Client: The target is carbonic anhydrase: MRDIIDGFLRFQRDAYPARSQLFKSLATRQAPKALFIACSDSRVVPELLTQREPGELFVIRNAGNIVPGYGPQPGGVSASVEYAVAVLGVGDIVVCGHSDCGAMGAIASCACLDQLPAVAGWLHHAEAARAMNSAHEHASEAARLDALVRHNVIAQLANLRTHPCVARALEQGRLNLHGWVYDIESGRIDALDGASRRFVSLAEHPEVRAVGGEPGQAVA

The starting minibinder is: GKIRDLYDRAVKFMKRLYDRYKKENGGKLLRFEDDSPPISFDRFAKALKDAIKRMEKHGIATEESVFNFLLTAILHLLDLPGYPPSLVDEFLN

Structure prediction before any mutation:
Amino acid sequence: MRDIIDGFLRFQRDAYPARSQLFKSLATRQAPKALFIACSDSRVVPELLTQREPGELFVIRNAGNIVPGYGPQPGGVSASVEYAVAVLGVGDIVVCGHSDCGAMGAIASCACLDQLPAVAGWLHHAEAARAMNSAHEHASEAARLDALVRHNVIAQLANLRTHPCVARALEQGRLNLHGWVYDIESGRIDALDGASRRFVSLAEHPEVRAVGGEPGQAVA
Amino acid sequence: GKIRDLYDRAVKFMKRLYDRYKKENGGKLLRFEDDSPPISFDRFAKALKDAIKRMEKHGIATEESVFNFLLTAILHLLDLPGYPPSLVDEFLN
Repeated sequence: MRDIIDGFLRFQRDAYPARSQLFKSLATRQAPKALFIACSDSRVVPELLTQREPGELFVIRNAGNIVPGYGPQPGGVSASVEYAVAVLGVGDIVVCGHSDCGAMGAIASCACLDQLPAVAGWLHHAEAARAMNSAHEHASEAARLDALVRHNVIAQLANLRTHPCVARALEQGRLNLHGWVYDIESGRIDALDGASRRFVSLAEHPEVRAVGGEPGQAVA
Repeated sequence: GKIRDLYDRAVKFMKRLYDRYKKENGGKLLRFEDDSPPISFDRFAKALKDAIKRMEKHGIATEESVFNFLLTAILHLLDLPGYPPSLVDEFLN
């Protein structure tokens, strides 16, 4: 605990004064442009990864970068999504998975979660990803985990679309969805391309299309 | 009961989508990636059933939670490269 406190004292001494004008401008307002949904994994740091400053991202972090489907008793994740989309008016939502994800690893290894009832209940929101990953073969256990991470990003994007505020913003053309997978070892990101529905290198394809599909055509 | 009816209806609907893809693409099977083995619908349906059993074992299987799970599974299937994006919009409407 001491090291964490010392870090805060260094923030007060050095980091805050270096950015004091920014923090003062944020004292009574925020206008983030994007909602960033990432894992709680200590190796994933959204603002560092995206080189964003305070006030630029609205961030949700949890085990497995999960968005529960919308229901009559919405929880904290659904409330944060609604606030970001309907109140703050973010134009983009990123669901960011990552390599060597512990939550996906527990699913892929069929770990017994009976001793972790909150984790087991939480990971049920990734069961569709698990089911799809089980529906095809994999060249290795590493390939199985890598594919599960990608299937999970797709599944959580699908869950986002069950939220009324998200569906409305998508229909109105005010919101774009994005799926990312961050590779911790290389520092690379693969992004889900909305046109091809394949993961492509973000660095090689920075014009990757948002997901969320084309609007339905009106039938006369 | 009602959970079984939800499963049966969802699997029947997804089977029609899976078979439609195969028919419209000259007998080709769905794939997650170009170089991956094809998706087996029988394995997918079994995995969905097993997932519902795990939800029941952990005391979290309700009509609502199973419906949301199956809805996500349908949307995931429709998000594979083999289906046009407009088909997802039709399903949600």

Consultant: All structures and binding outcomes here are predicted, not measured.

Client: I'm thinking about L48Y+F69L+L75V for the binder. The old residues touch target A131, E127/A128 and A158, respectively. Worth it?

Consultant: Probably not; binding is predicted to fall sharply. Those contacts persist and binder Y48 adds target A128, but binder F32 loses target R150 and I154. The reshaped side chains may shift the overall fit.

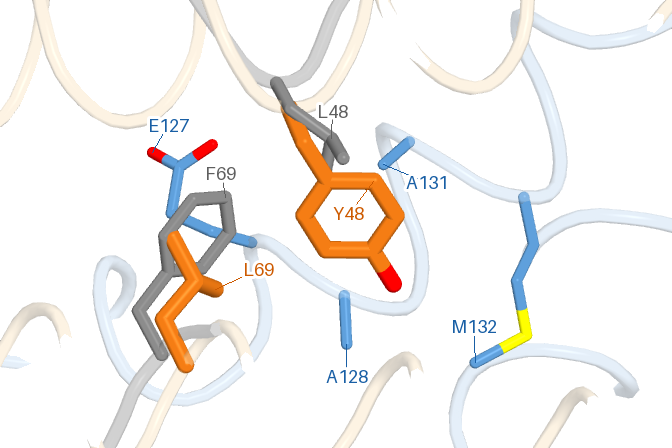
Binder F69L+L48Y near target E127, A128 and A131, with old side chains gray, new ones orange and target residues blue. Dashes in these pictures mark polar contacts in a single prediction; only those that persist from model to model count as bonds in the text.

Client: Binder I39 lies against target M132 and H136, while binder D89 grazes target P215. Does I39D+D89W improve binding?

Consultant: No, predicted binding is much worse. Binder D39 hydrogen-bonds to the target backbone but leaves target M132, and the tryptophan finds no lasting partner. A carboxylate probably suits that greasy methionine poorly.

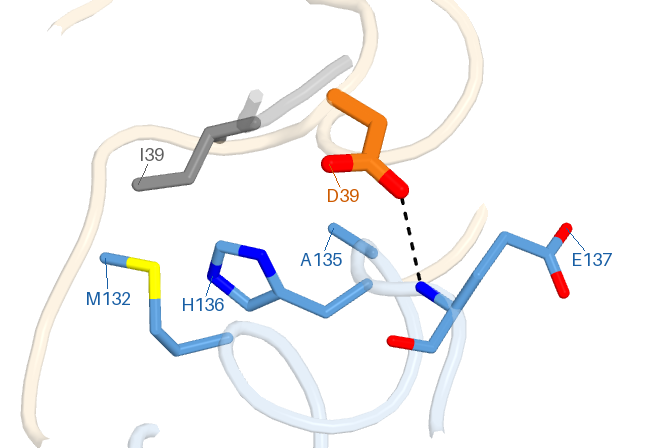
Binder I39D near target M132, A135, H136 and E137.

Client: Is binding worse or better with H58E+E64S+D79E? In order, the originals skim target D114/A120, touch P72 and salt-bridge R161.

Consultant: Most likely neither, as modelled. Binder E58 hydrogen-bonds to target H124, the serine hardly reaches target P72, and binder E79 trades the bridge for target I154. Gains and losses may cancel.

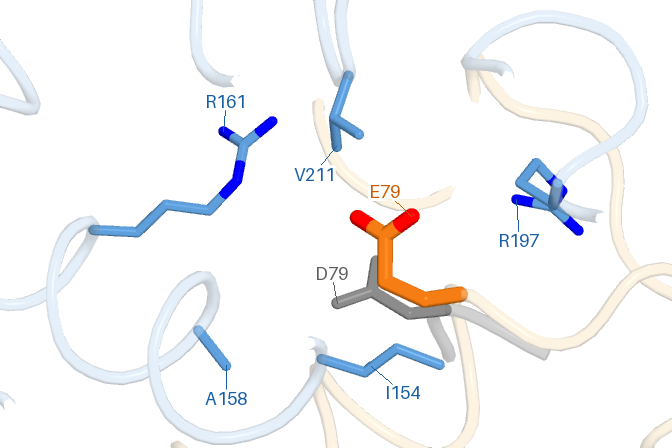
Binder D79E near target I154 and R161.

Client: Would E64S+T72S+P84D be a stronger or weaker candidate? The originals meet target P72, A128/A155/N159 and R197, respectively.

Consultant: Neither; predicted binding seems equivalent. Contact with target P72 fades and binder D84 loses target R197. Binder S72 sheds its packing but retains the hydrogen bond to target N159, so a hydroxyl may suffice there.

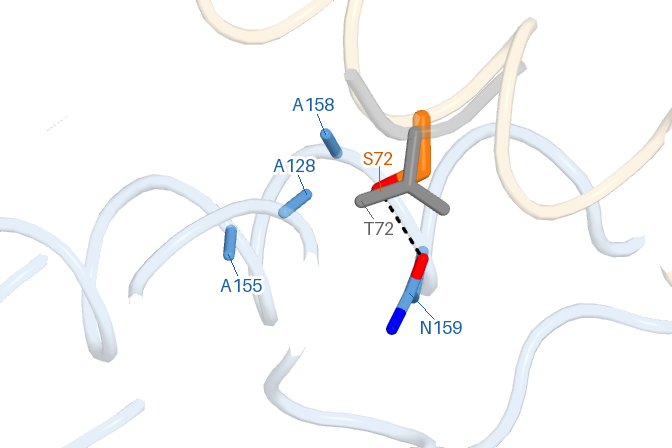
Binder T72S near target A128, A155 and N159.

Client: Binder R54 salt-bridges target E127, binder E64 touches target P72, and binder L71 brushes target T162. Is R54Q+E64K+L71F worth it?

Consultant: Probably not; a large loss is predicted. The phenylalanine settles against target T162, but the lysine makes only glancing contact and the neutral glutamine loses the salt bridge, a plausible cause.

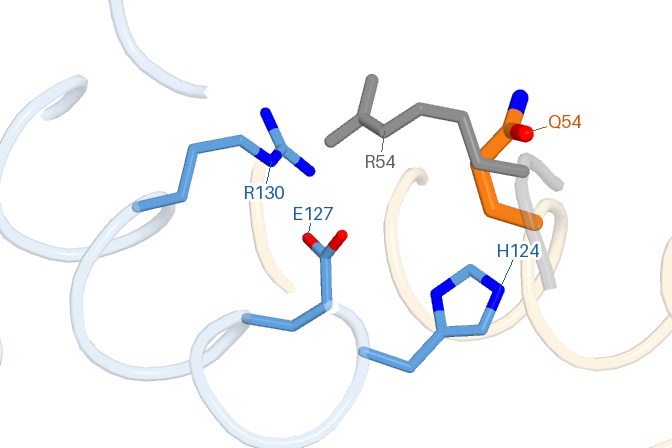
Binder R54Q near target H124, E127 and R130.

Client: Does A47S+L75I+L80V improve binding? These positions contact target A131, A158 and M132/R197, respectively.

Consultant: No, computed binding drops steeply. The first two keep their partners, but binder V80 loses target M132, as does binder I39. Uncovering that methionine may be costly.

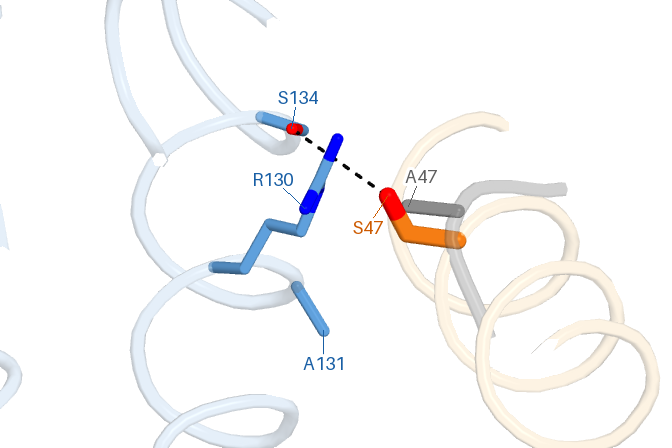
Binder A47S near target R130, A131 and S134.

Client: Binder L48 rests on target A131, while binder K57 and H58 skim target D114, the histidine also A120. Is L48F+K57Y+H58W worse or better?

Consultant: Much worse, the predictions suggest. The phenylalanine keeps target A131, the tryptophan leans on target A120, and the tyrosine has no steady partner. Binder F32 and I39 lose some contacts, so added bulk may displace their loop.

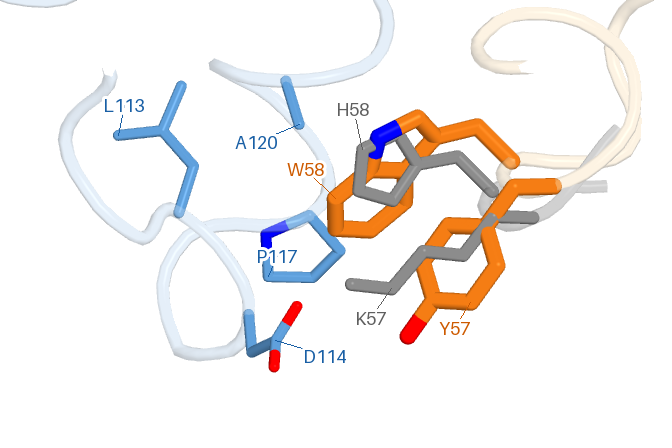
Binder H58W+K57Y near target D114 and A120.

Client: Would P38A+L80A be stronger or weaker? Binder P38 grazes target A135/H136; binder L80 covers target M132 and makes a backbone hydrogen bond to target R197.

Consultant: Far weaker, by prediction. Binder A38 behaves like the proline, but binder A80 loses both contacts, and binder L77 also leaves target M132. Alanine is probably too short for this patch.

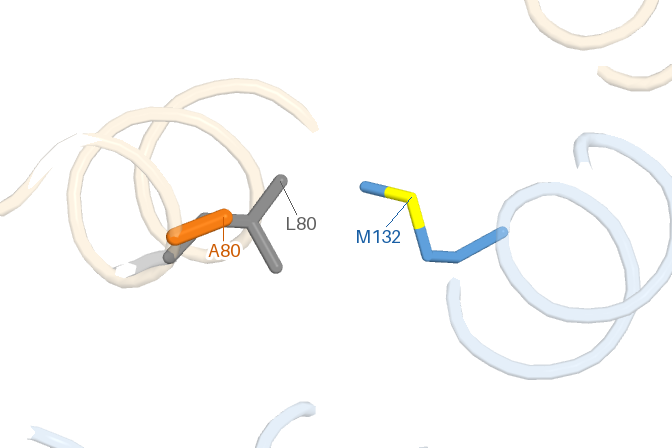
Binder L80A near target M132.

Client: I'm considering I39Y+E64K+L78M, at positions touching target M132/H136, P72 and R197, respectively. Worth it?

Consultant: Probably not; binding is expected to fall. The lysine keeps target P72, while the methionine loses a backbone hydrogen bond to target R197. Binder Y39 hydrogen-bonds to target H151 and binder H76 stops doing so, suggesting competition for that partner.

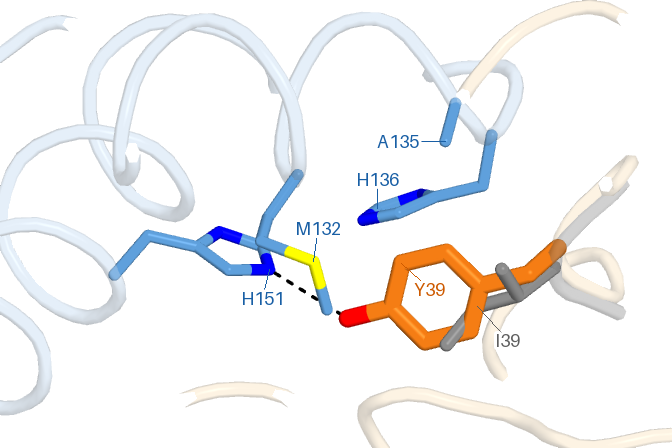
Binder I39Y near target M132, H136 and H151.

Client: Binder F44 sits over target A131, M132 and A135, and binder I60 against target H124. Does F44Y+I60V improve binding?

Consultant: Yes, a gain is predicted, and this becomes the running best. Tyrosine preserves the ring's contacts, and valine adds target G121. The smaller residue may let the surfaces approach, though either mutation could be responsible.

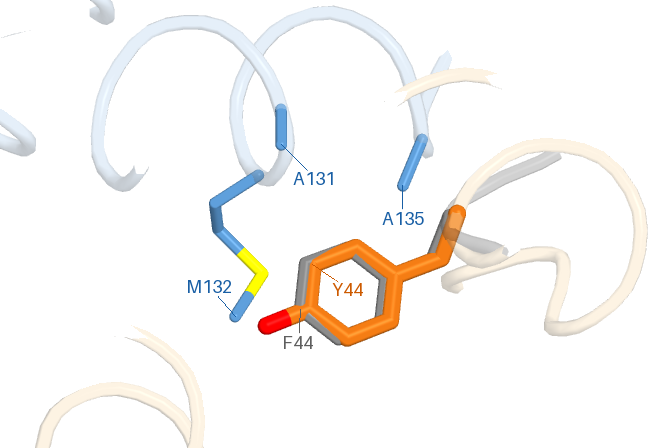
Binder F44Y near target A131, M132 and A135.

Client: Is binding worse or better with Y44N+D79S+L80V? It replaces that ring, the bridge to target R161 and a leucine on target M132.

Consultant: Worse than the running best, as modelled. Binder S79 gains a backbone hydrogen bond to target R197, but binder N44 keeps only target A135 and the valine leaves target M132. Lost hydrophobic cover is the likely reason.

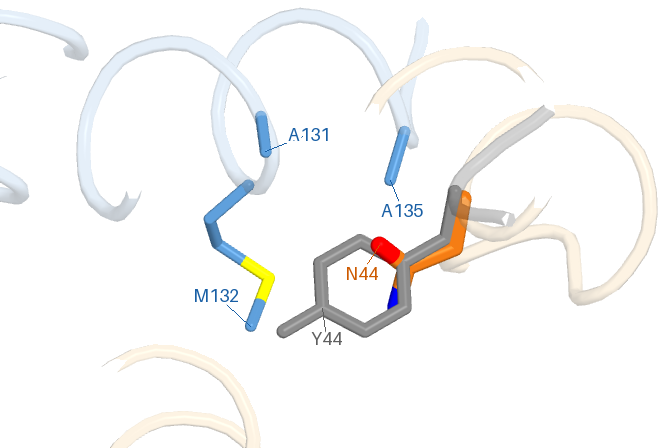
Binder Y44N near target A131, M132 and A135.

Client: Would Y44V+P84Y be stronger or weaker? The ring spans target A131, M132 and A135; the proline now only brushes target R197.

Consultant: Much weaker, it seems from the prediction. The valine reaches only target A135, and binder Y84 has no stable contact. Position 44 apparently needs size as well as hydrophobicity.

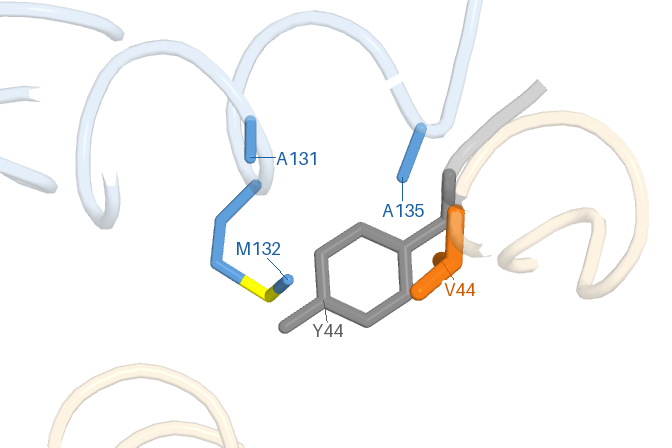
Binder Y44V near target A131, M132 and A135.

Client: Binder S40 hydrogen-bonds to target A135, and binder H58 now rests on target A120. Is S40E+H58F worth it?

Consultant: Not for binding; no change is expected. Both contacts survive. The hydrogen bond joins two backbones, which probably makes the side chain at 40 less important.

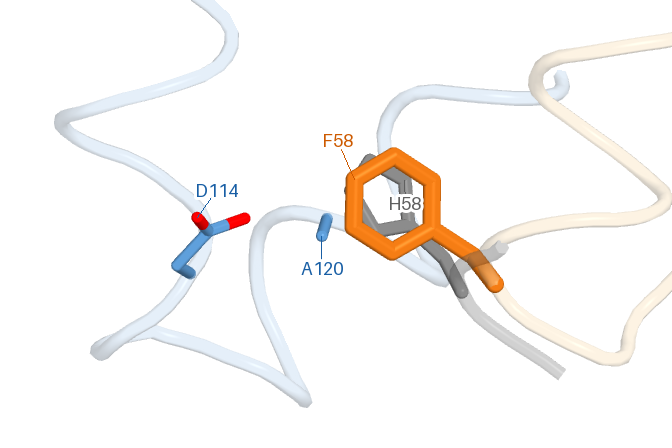
Binder H58F near target D114 and A120.

Client: Does R54I+V60T improve binding? The arginine pairs with target E127 beside R130, and the valine touches target G121 and H124.

Consultant: No, it makes predicted binding far worse. Both replacements scarcely reach those partners. As in the R54Q step, the missing salt bridge is a suspect, though the more polar threonine may contribute.

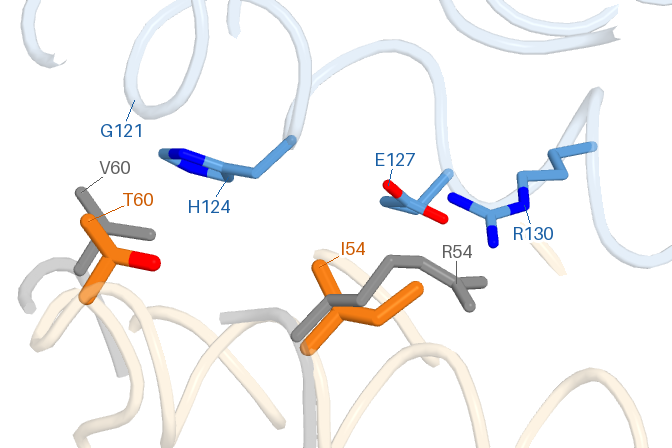
Binder R54I+V60T near target G121, H124, E127 and R130.

Client: Binder P37 touches target E137, binder D79 bridges to target R161, and binder D89 has no steady partner. Is P37S+D79F+D89N worse or better?

Consultant: Better, by prediction, so all three join the running best. The serine hydrogen-bonds to the backbone of target E137, and the asparagine stays free. The phenylalanine nestles among target I154, L192, R197 and V211. Filling that largely hydrophobic pocket plausibly outweighs the lost bridge, although this step doesn't isolate it.

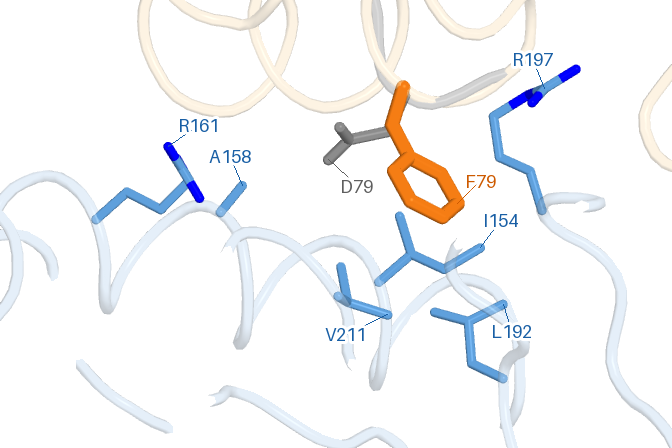
Binder D79F near target I154, R161, L192, R197 and V211.

Client: Would R43M+K57L be stronger or weaker? The arginine touches target A135, hydrogen-bonds to S134 and salt-bridges E137; the lysine skims target D114.

Consultant: Neither; it is modelled as equivalent. The methionine gives up both polar bonds and the leucine has no lasting contact. Those bonds may contribute little, perhaps because water competes for them.

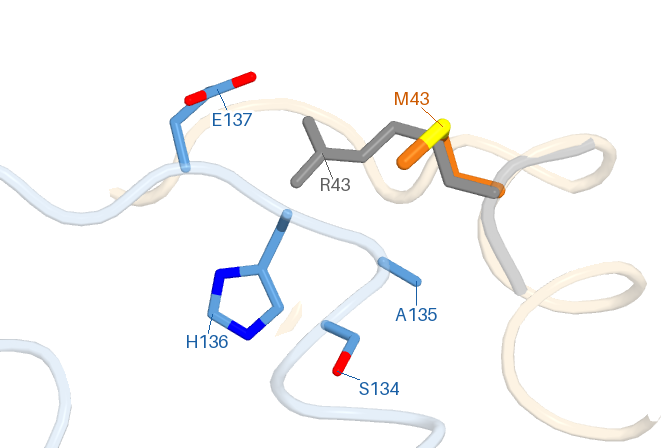
Binder R43M near target S134, A135 and E137.

Client: Is P38L+F79L+G82D worth it? The proline grazes target A135/H136, the phenylalanine fills that pocket, and the glycine brushes target R197.

Consultant: Probably not; binding is predicted to fall. Binder L38 still only grazes and binder D82 has no partner. Binder L79 retains just target I154, suggesting that leucine underfills the pocket.

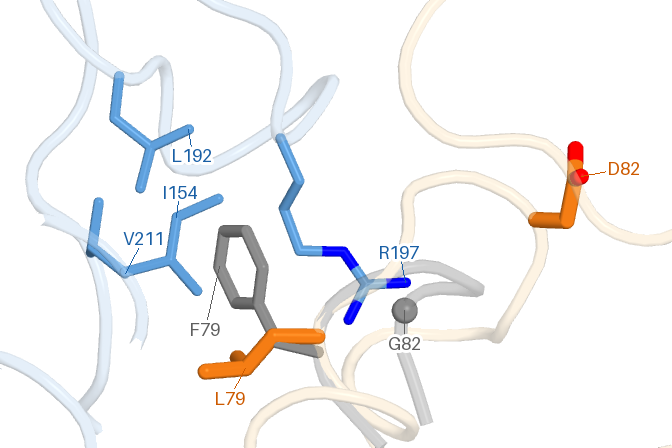
Binder F79L+G82D near target I154, L192, R197 and V211.

Client: Binder K57 lightly touches target D114, and binder N68 skims target G69/Y70. Does K57H+N68Y improve binding?

Consultant: No, it's predicted to be roughly neutral. The histidine hydrogen-bonds to target D114 and the tyrosine lies against target Y70 and G71, while binder I39 loses target H136. The contacts don't clearly explain the tie.

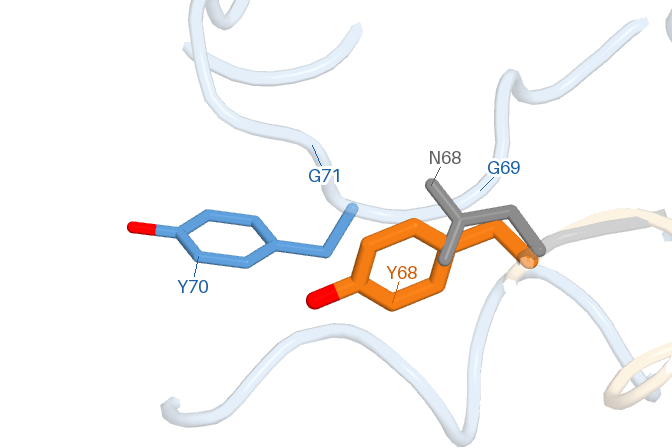
Binder N68Y near target G69, Y70 and G71.

Client: Which design is best overall?

Consultant: The one carrying P37S+F44Y+I60V+D79F+D89N, with a confidently modelled interface and far better predicted binding than the start: GKIRDLYDRAVKFMKRLYDRYKKENGGKLLRFEDDSSPISFDRYAKALKDAIKRMEKHGVATEESVFNFLLTAILHLLFLPGYPPSLVNEFLN

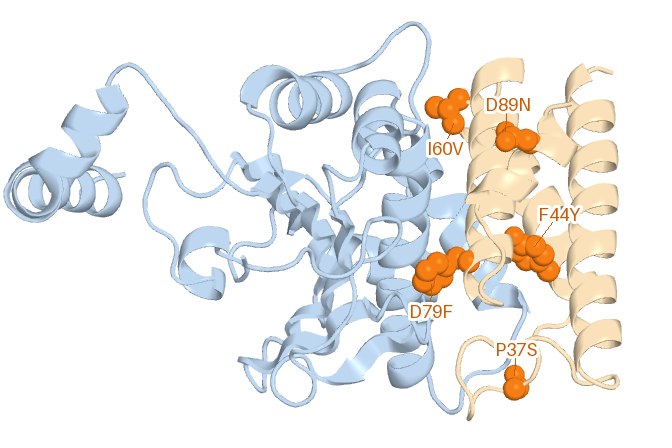
The final complex, target pale blue and binder pale orange, with side chains that differ from the start as orange spheres.

Client: What does this target want from a binder?

Consultant: Mutations came in groups, so each position's role is inferred. The predictions favor hydrophobic cover around target A131, M132 and A135, from binder I39, L80 and an aromatic ring at 44. They also favor binder F79 in the pocket by target I154, binder R54 paired with target E127, and binder V60 against target H124. Binder S37, T72 and H76 supply hydrogen bonds.

Binder positions 40, 43 and 68 appear tolerant, and extra contacts alone don't guarantee a gain. The predictions argue against shrinking binder 44, 79 or 80, removing the charge at 54, or placing aspartate or tyrosine at 39, aromatics at 48, or beta-branched residues at 75.